A binder for this site on the bacterial CdiA-CT RNase A domain, from Gammaproteobacteria, faces a mixed chemical problem. Greasy and aromatic side chains lie among charged ones, so the binder must cover the former without stranding the latter away from water or a partner. Every structure here is computed, and every effect on binding is a prediction from the modelled interface, not a measurement.

Target sequence: MIDRHVGKTEAELVDRVSAGNTKIASTFTDRATAQAVTSKAIDSNRSKIRDYLSGSQKGYLELDYKSPDAIGISVIRGSASAVPATNVRIIIARDFSMPEGYKIITGYPMP

Starting binder: SDEIRFEVLKHHVQDVMEDLFEEGLISKEMYKAFRNELKEVVESSDDYPEKHKKIIEIFIEFLEAVEEQQ

Backbone model:
Amino acid sequence: MIDRHVGKTEAELVDRVSAGNTKIASTFTDRATAQAVTSKAIDSNRSKIRDYLSGSQKGYLELDYKSPDAIGISVIRGSASAVPATNVRIIIARDFSMPEGYKIITGYPMP
Amino acid sequence: SDEIRFEVLKHHVQDVMEDLFEEGLISKEMYKAFRNELKEVVESSDDYPEKHKKIIEIFIEFLEAVEEQQ
């Protein structure tokens, strides 16, 4: 799921926002970047994940991570140019069949 | 802003659903049903945080439905 927003060009993102389905479109720079930043997001949120797994919160958990470097681009409808994406959001859910006790549902970059 | 966070999530969810449909992993009927659920949330009177929450819930249900067909 995370790597489905990988390697899109600015022109492809402009086409997405011009089609009218969304006001913003984002992509990771490449697959290696998506994988690396996902690992960093998990590592930086270890205590939040532990509290989620041991607590009674139902549903899913959203994790945020701000990269010191751009990890992709975003195109906003009406803007003249793409902007850097430096944030990633990861969504996880409990999955007791996994050694870690959770699975990654999805992730995507944000400005 | 809550609007930007919502729009980024919406774009991501729409792209993933479209990709899975194009890969043949869900039926056209199921794809259309989930897209209609998204449309109803987008067009609702809910504020952006509530829309955001509902879209994640719809997306998780969608992924579960895809898994059940495998």

The 70-residue binder meets the target through helices 1 and 3. Each step mutates the incumbent, the best design so far, and is compared with it.

## Step 1: Aromatics for leucines

What does L9W+L20F do in helix 1?

Result: The predicted effect is strongly negative. Binder Leu9 originally rests against target Tyr108, and Leu20 against target Met1. The variant has no reliable pose, so crowding by the larger rings is only a guess.

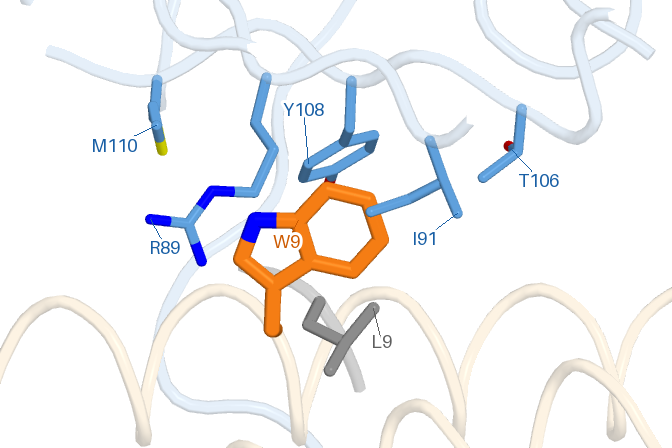
L9W near target Ile91, Thr106 and Tyr108, with the old side chain gray, the new one orange and target residues blue. In every panel, a dashed line is a polar contact in that particular model; the text counts only contacts that most of the models share.

## Step 2: Rings for acids

How does E18Y+E23W fare in helix 1?

Result: It is a much poorer predicted binder and cannot be placed confidently. Binder Glu18 and Glu23 form salt bridges with target Arg16 and Arg4, respectively. Neutral rings cannot supply that charge pairing, a plausible cause.

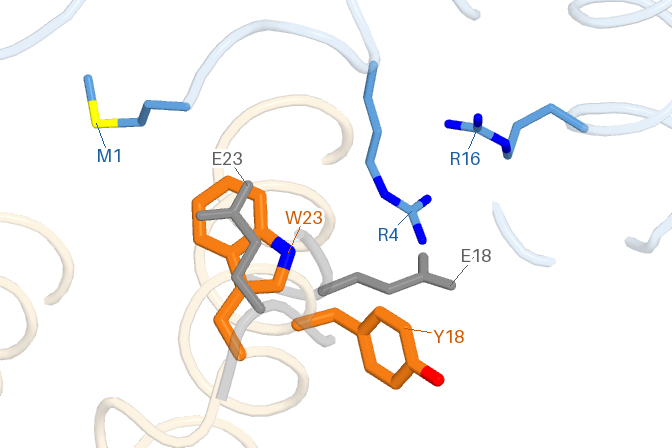
E18Y+E23W with target Met1, Arg4 and Arg16.

## Step 3: Redistributing bulk

What follows from L9W+F59I, in helices 1 and 3?

Result: Predicted binding is essentially unchanged, and the incumbent stays. Binder Trp9 reaches beyond target Tyr108 to Ile91 and Thr106, while Ile59 gives up the hold Phe59 has on target Thr106. Gain and loss may cancel. Tryptophan can evidently fit here, which casts suspicion on L20F in step 1, although the smaller Ile59 might be making room.

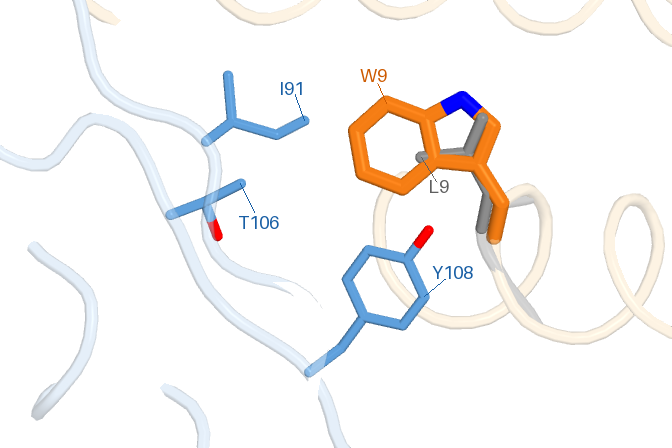
L9W with target Ile91, Thr106 and Tyr108.

## Step 4: Charges on helix 3

What happens with I56E+E57K?

Result: The predicted effect is negative and large, with no dependable pose. Binder Ile56 normally nestles against target Tyr60, Glu62 and Ile91, whereas Glu57 only grazes Tyr60. Putting an acid in that partly greasy spot, beside another acid, is the likelier problem.

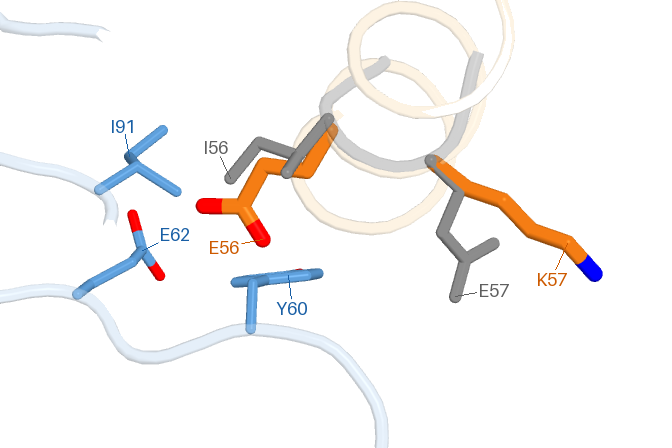
I56E+E57K laid onto the incumbent's pose, with target Tyr60, Glu62 and Ile91.

## Step 5: An amide and a phenol

How does D19Q+H52Y, in helices 1 and 3, compare?

Result: It is a poorer predicted binder. Binder Tyr52 keeps the histidine's hydrogen bonds to target Glu62 and Arg89 and adds one to Tyr108, while Gln19 settles against target Arg4. However, binder His11 loses its bond to the target Ser26 backbone, and packing loosens elsewhere. Local gains may come at the cost of overall fit.

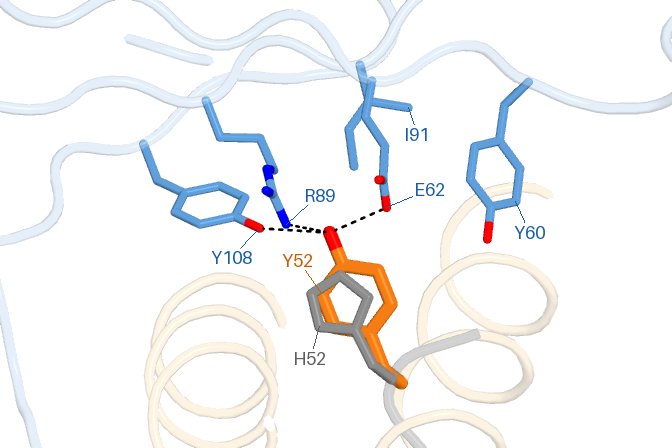
H52Y with target Glu62, Arg89 and Tyr108.

## Step 6: Charges on helix 1

What does R5K+H11D do?

Result: The predicted effect is positive, and both mutations enter the incumbent. Binder Asp11 gives up the histidine's contacts with target Ser26, stays against Thr22, Ile24 and Ala25, and gains a salt bridge to Arg16. Binder Lys5, like the arginine before it, sits near the similarly charged target Arg89. The new charge pair may explain the gain, but neither mutation is tested alone.

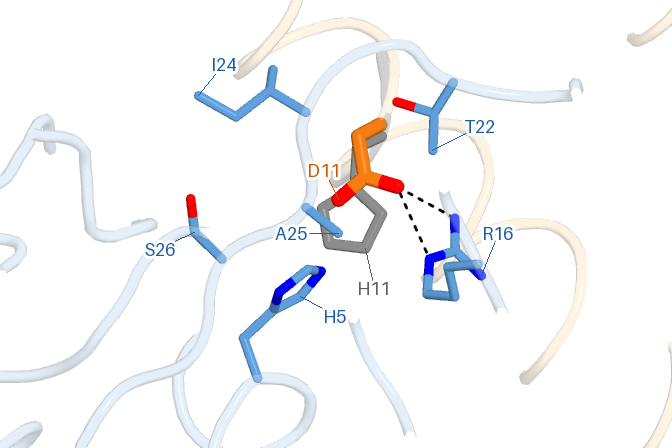
H11D with target Arg16, Thr22, Ile24, Ala25 and Ser26.

## Step 7: A shorter acid, a longer base

How does E7D+H52R fare?

Result: This pair makes a poorer predicted binder. Binder Asp7 remains against target Lys23 and adds a backbone hydrogen bond with Thr22. Binder Arg52 replaces the histidine's hydrogen bonds with a salt bridge to target Glu62, but brings positive charge close to Arg89. Repulsion may outweigh the attraction.

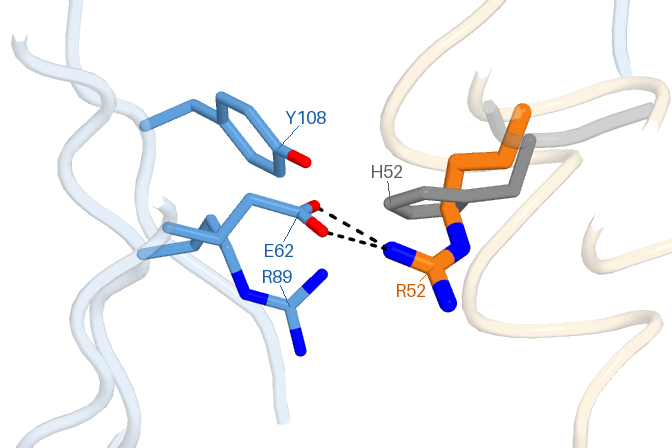
H52R with target Glu62, Arg89 and Tyr108.

## Step 8: Methionine and alanine

What comes of E7M+L63A, in helices 1 and 3?

Result: The predicted effect is negative. Binder Met7 lies against target Lys23 just as the glutamate does, while Ala63 is too short to keep the leucine's packing on target Met1. Losing that hydrophobic cover seems the more likely cost.

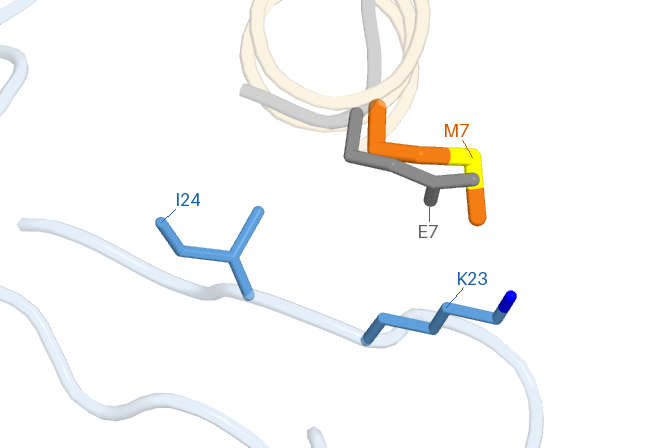
E7M with target Lys23 and Ile24.

## Step 9: Branched side chains

What is the effect of D15T+H52V?

Result: The variant is a poorer predicted binder. In helix 1, binder Thr15 trades the aspartate's salt bridge to target Arg16 for a hydrogen bond and stops hydrogen-bonding to His5. Binder Val52 cannot reproduce the histidine's bonds to target Glu62 and Arg89. Either polar loss could be responsible.

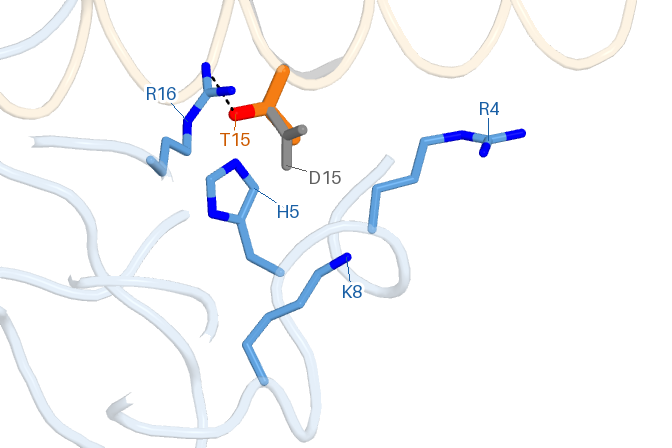
D15T with target His5 and Arg16.

## Step 10: Larger rings on two helices

How does L9Y+I56W compare?

Result: Its predicted effect is sharply negative, and its position on the target is uncertain. Binder Leu9 and Ile56 pack against target Tyr108 and the Tyr60, Glu62 and Ile91 patch, respectively. Since position 9 accepts a ring in step 3, overfilling at 56 is the stronger suspect.

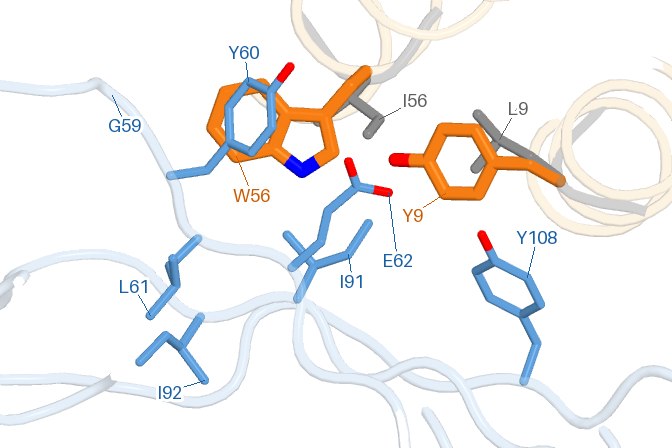
L9Y+I56W laid onto the incumbent's pose, with target Tyr60, Glu62, Ile91 and Tyr108.

## Step 11: Similar chemistry, greater size

What does D11E+F59W do?

Result: It yields a far poorer predicted binder. Binder Glu11 keeps the salt bridge to target Arg16 and adds a hydrogen bond to His5. Binder Trp59 retains target Thr106 but exchanges Ile105 for Met1, which binder Leu20 no longer touches. These modest shifts do not explain so large a drop.

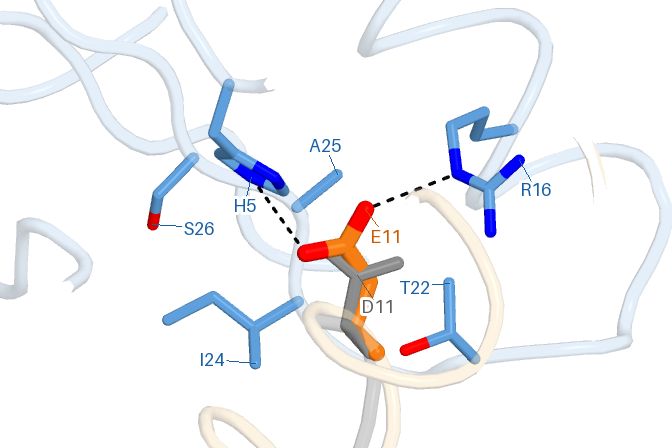
D11E with target His5, Arg16, Thr22 and Ile24.

## Step 12: Neutral replacements

What happens with D11V+D15N?

Result: The predicted effect is heavily negative. Both binder aspartates form salt bridges with target Arg16, whereas Val11 only packs against it and Asn15 offers a neutral hydrogen bond. Position 15 also lets go of target His5. Removing both charges from around the arginine probably matters.

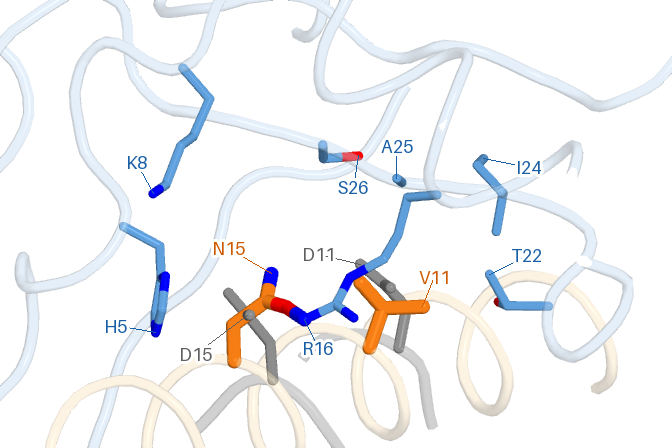
D11V+D15N with target His5, Arg16 and Thr22.

## Step 13: Replacing valines

How does V16E+V42A, in helices 1 and 2, fare?

Result: The predicted effect is neutral, so neither mutation is kept. Binder Val16 only brushes target Met1, Arg4 and His5, while Glu16 packs on His5 and hydrogen-bonds to Thr106. The cost of taking an acid out of water may offset that bond. Binder position 42 makes no lasting contact with either side chain.

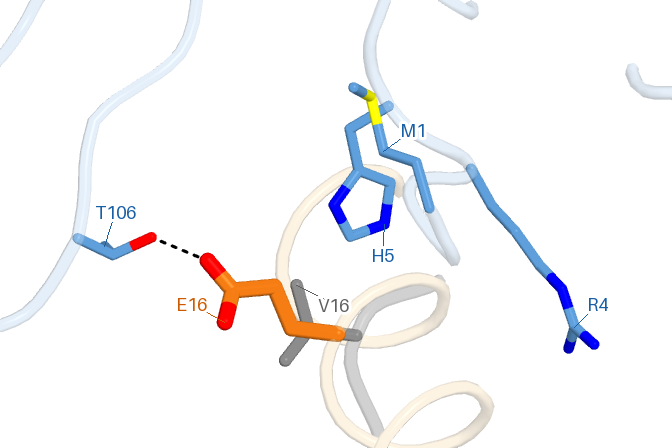
V16E with target Met1, Arg4, His5 and Thr106.

## Step 14: Proline and alanine

What follows from L9P+H12A in helix 1?

Result: This is a much poorer predicted binder. Both new residues still touch target Tyr108, but binder Ala12 lacks the histidine's hydrogen bonds and packing with target His5 and Thr106. Proline also tends to disrupt helices, so both mutations may contribute.

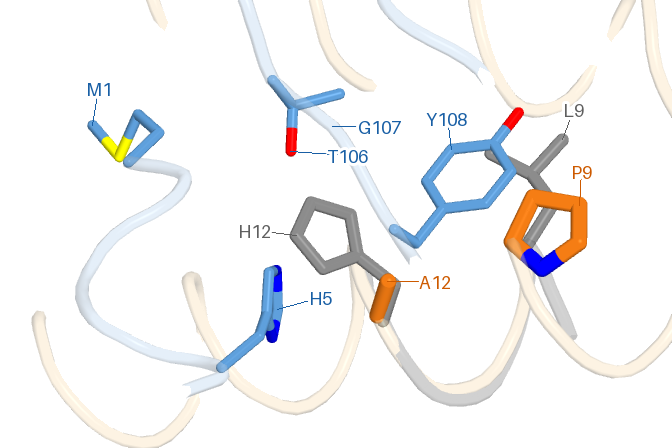
L9P+H12A with target His5, Thr106 and Tyr108.

## Step 15: Adjacent aromatics

What does E7Y+V8F do in helix 1?

Result: The variant is a better predicted binder and becomes the incumbent. Binder Tyr7 adds target Ile24 to the glutamate's Lys23 contact. Binder Phe8 keeps the valine's contacts with target Ile24, Tyr108 and Met110 and extends to Ser74 and Pro111. Together the rings probably cover this largely nonpolar surface more fully.

Binder Asp11 also trades its salt bridge to target Arg16 for hydrogen bonds to the Lys23 and Ile24 backbone, so that bridge appears dispensable here.

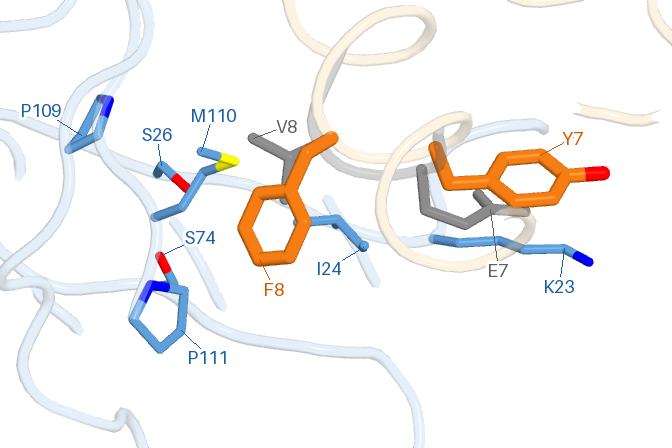
E7Y+V8F with target Lys23, Ile24, Ser74, Met110 and Pro111.

## Step 16: An acid and a ring

How does I56E+E57F compare?

Result: The predicted effect is strongly negative. Binder Glu56 still touches target Tyr60, but loses the isoleucine's packing on Ile91 and faces the like charge of Glu62. Binder Phe57 has no steady contact, where the glutamate grazes target Tyr60. Together with step 4, this points to the acid at 56.

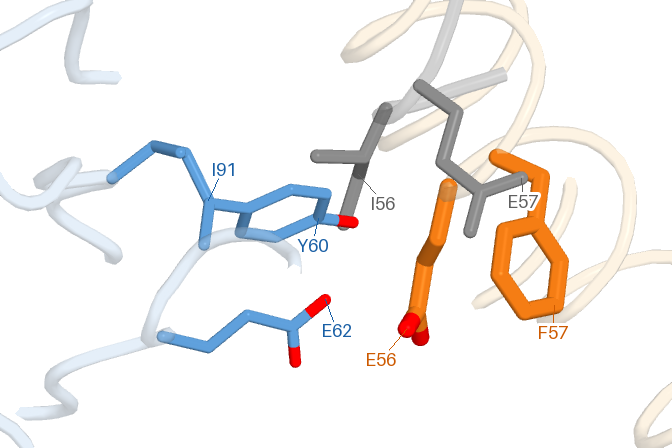
I56E+E57F with target Tyr60, Glu62 and Ile91.

## Step 17: Swapping polarity on helix 3

What comes of H52M+L63Q?

Result: It is a far poorer predicted binder. Binder Met52 forfeits the histidine's hydrogen bond to target Glu62 and only skims Tyr60. Binder Gln63 stays against target Met1, as the leucine does, and bonds to the Ile105 backbone. Binder Ile56 and Ile60 both lose contacts, suggesting that helix 3 sits less snugly.

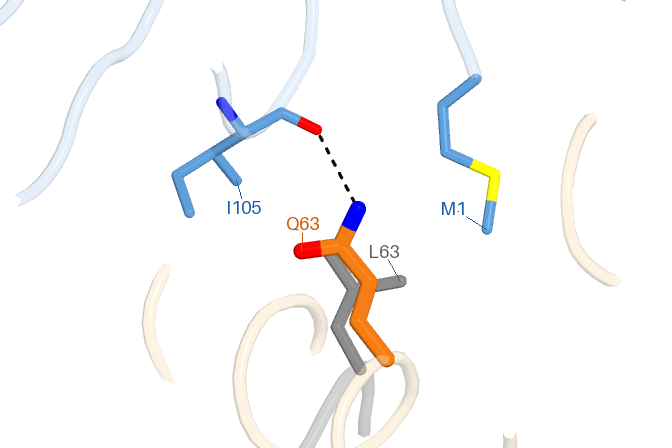
L63Q with target Met1 and Ile105.

## The overall best design

The step 15 design, carrying R5K+E7Y+V8F+H11D, is a far better predicted binder than the start and has a confidently modelled interface.

Its sequence: SDEIKFYFLKDHVQDVMEDLFEEGLISKEMYKAFRNELKEVVESSDDYPEKHKKIIEIFIEFLEAVEEQQ

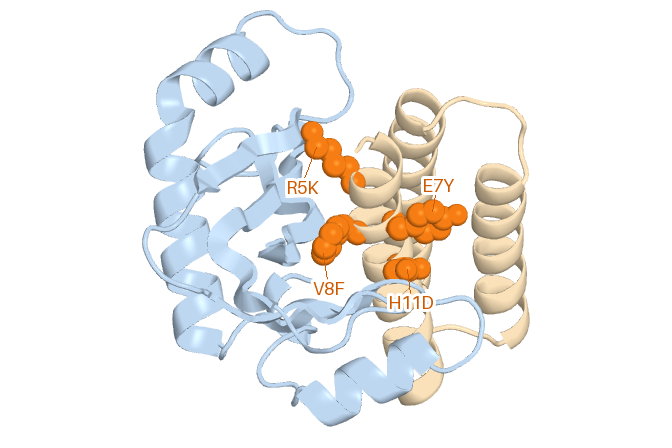
The whole final complex, with the target pale blue, the binder pale orange and side chains that differ from the start as orange spheres.

## What this target wants

On binder helix 1, the predictions favor aromatics at 7 and 8, covering target Lys23, Ile24, Tyr108, Met110 and Pro111. They favor aspartate at 11 beside the target's Thr22 to Ile24 stretch, histidine at 12 bonding to target His5 and Thr106, and acids at 15 and 23 for target Arg16 and Arg4.

On helix 3, they favor histidine at 52 facing target Glu62, as none of four replacement variants matches its incumbent. Hydrophobic Ile56, Phe59, Ile60 and Leu63 cover target Tyr60, Ile91, Ile105 and Met1.

The predictions disfavor an acid or a very large ring at binder position 56, proline in helix 1, a small or polar residue at 63, and removal of the acids facing target Arg16. Because the mutations come in pairs, these single-position preferences are inferences, and an extra contact alone does not guarantee a better predicted binder.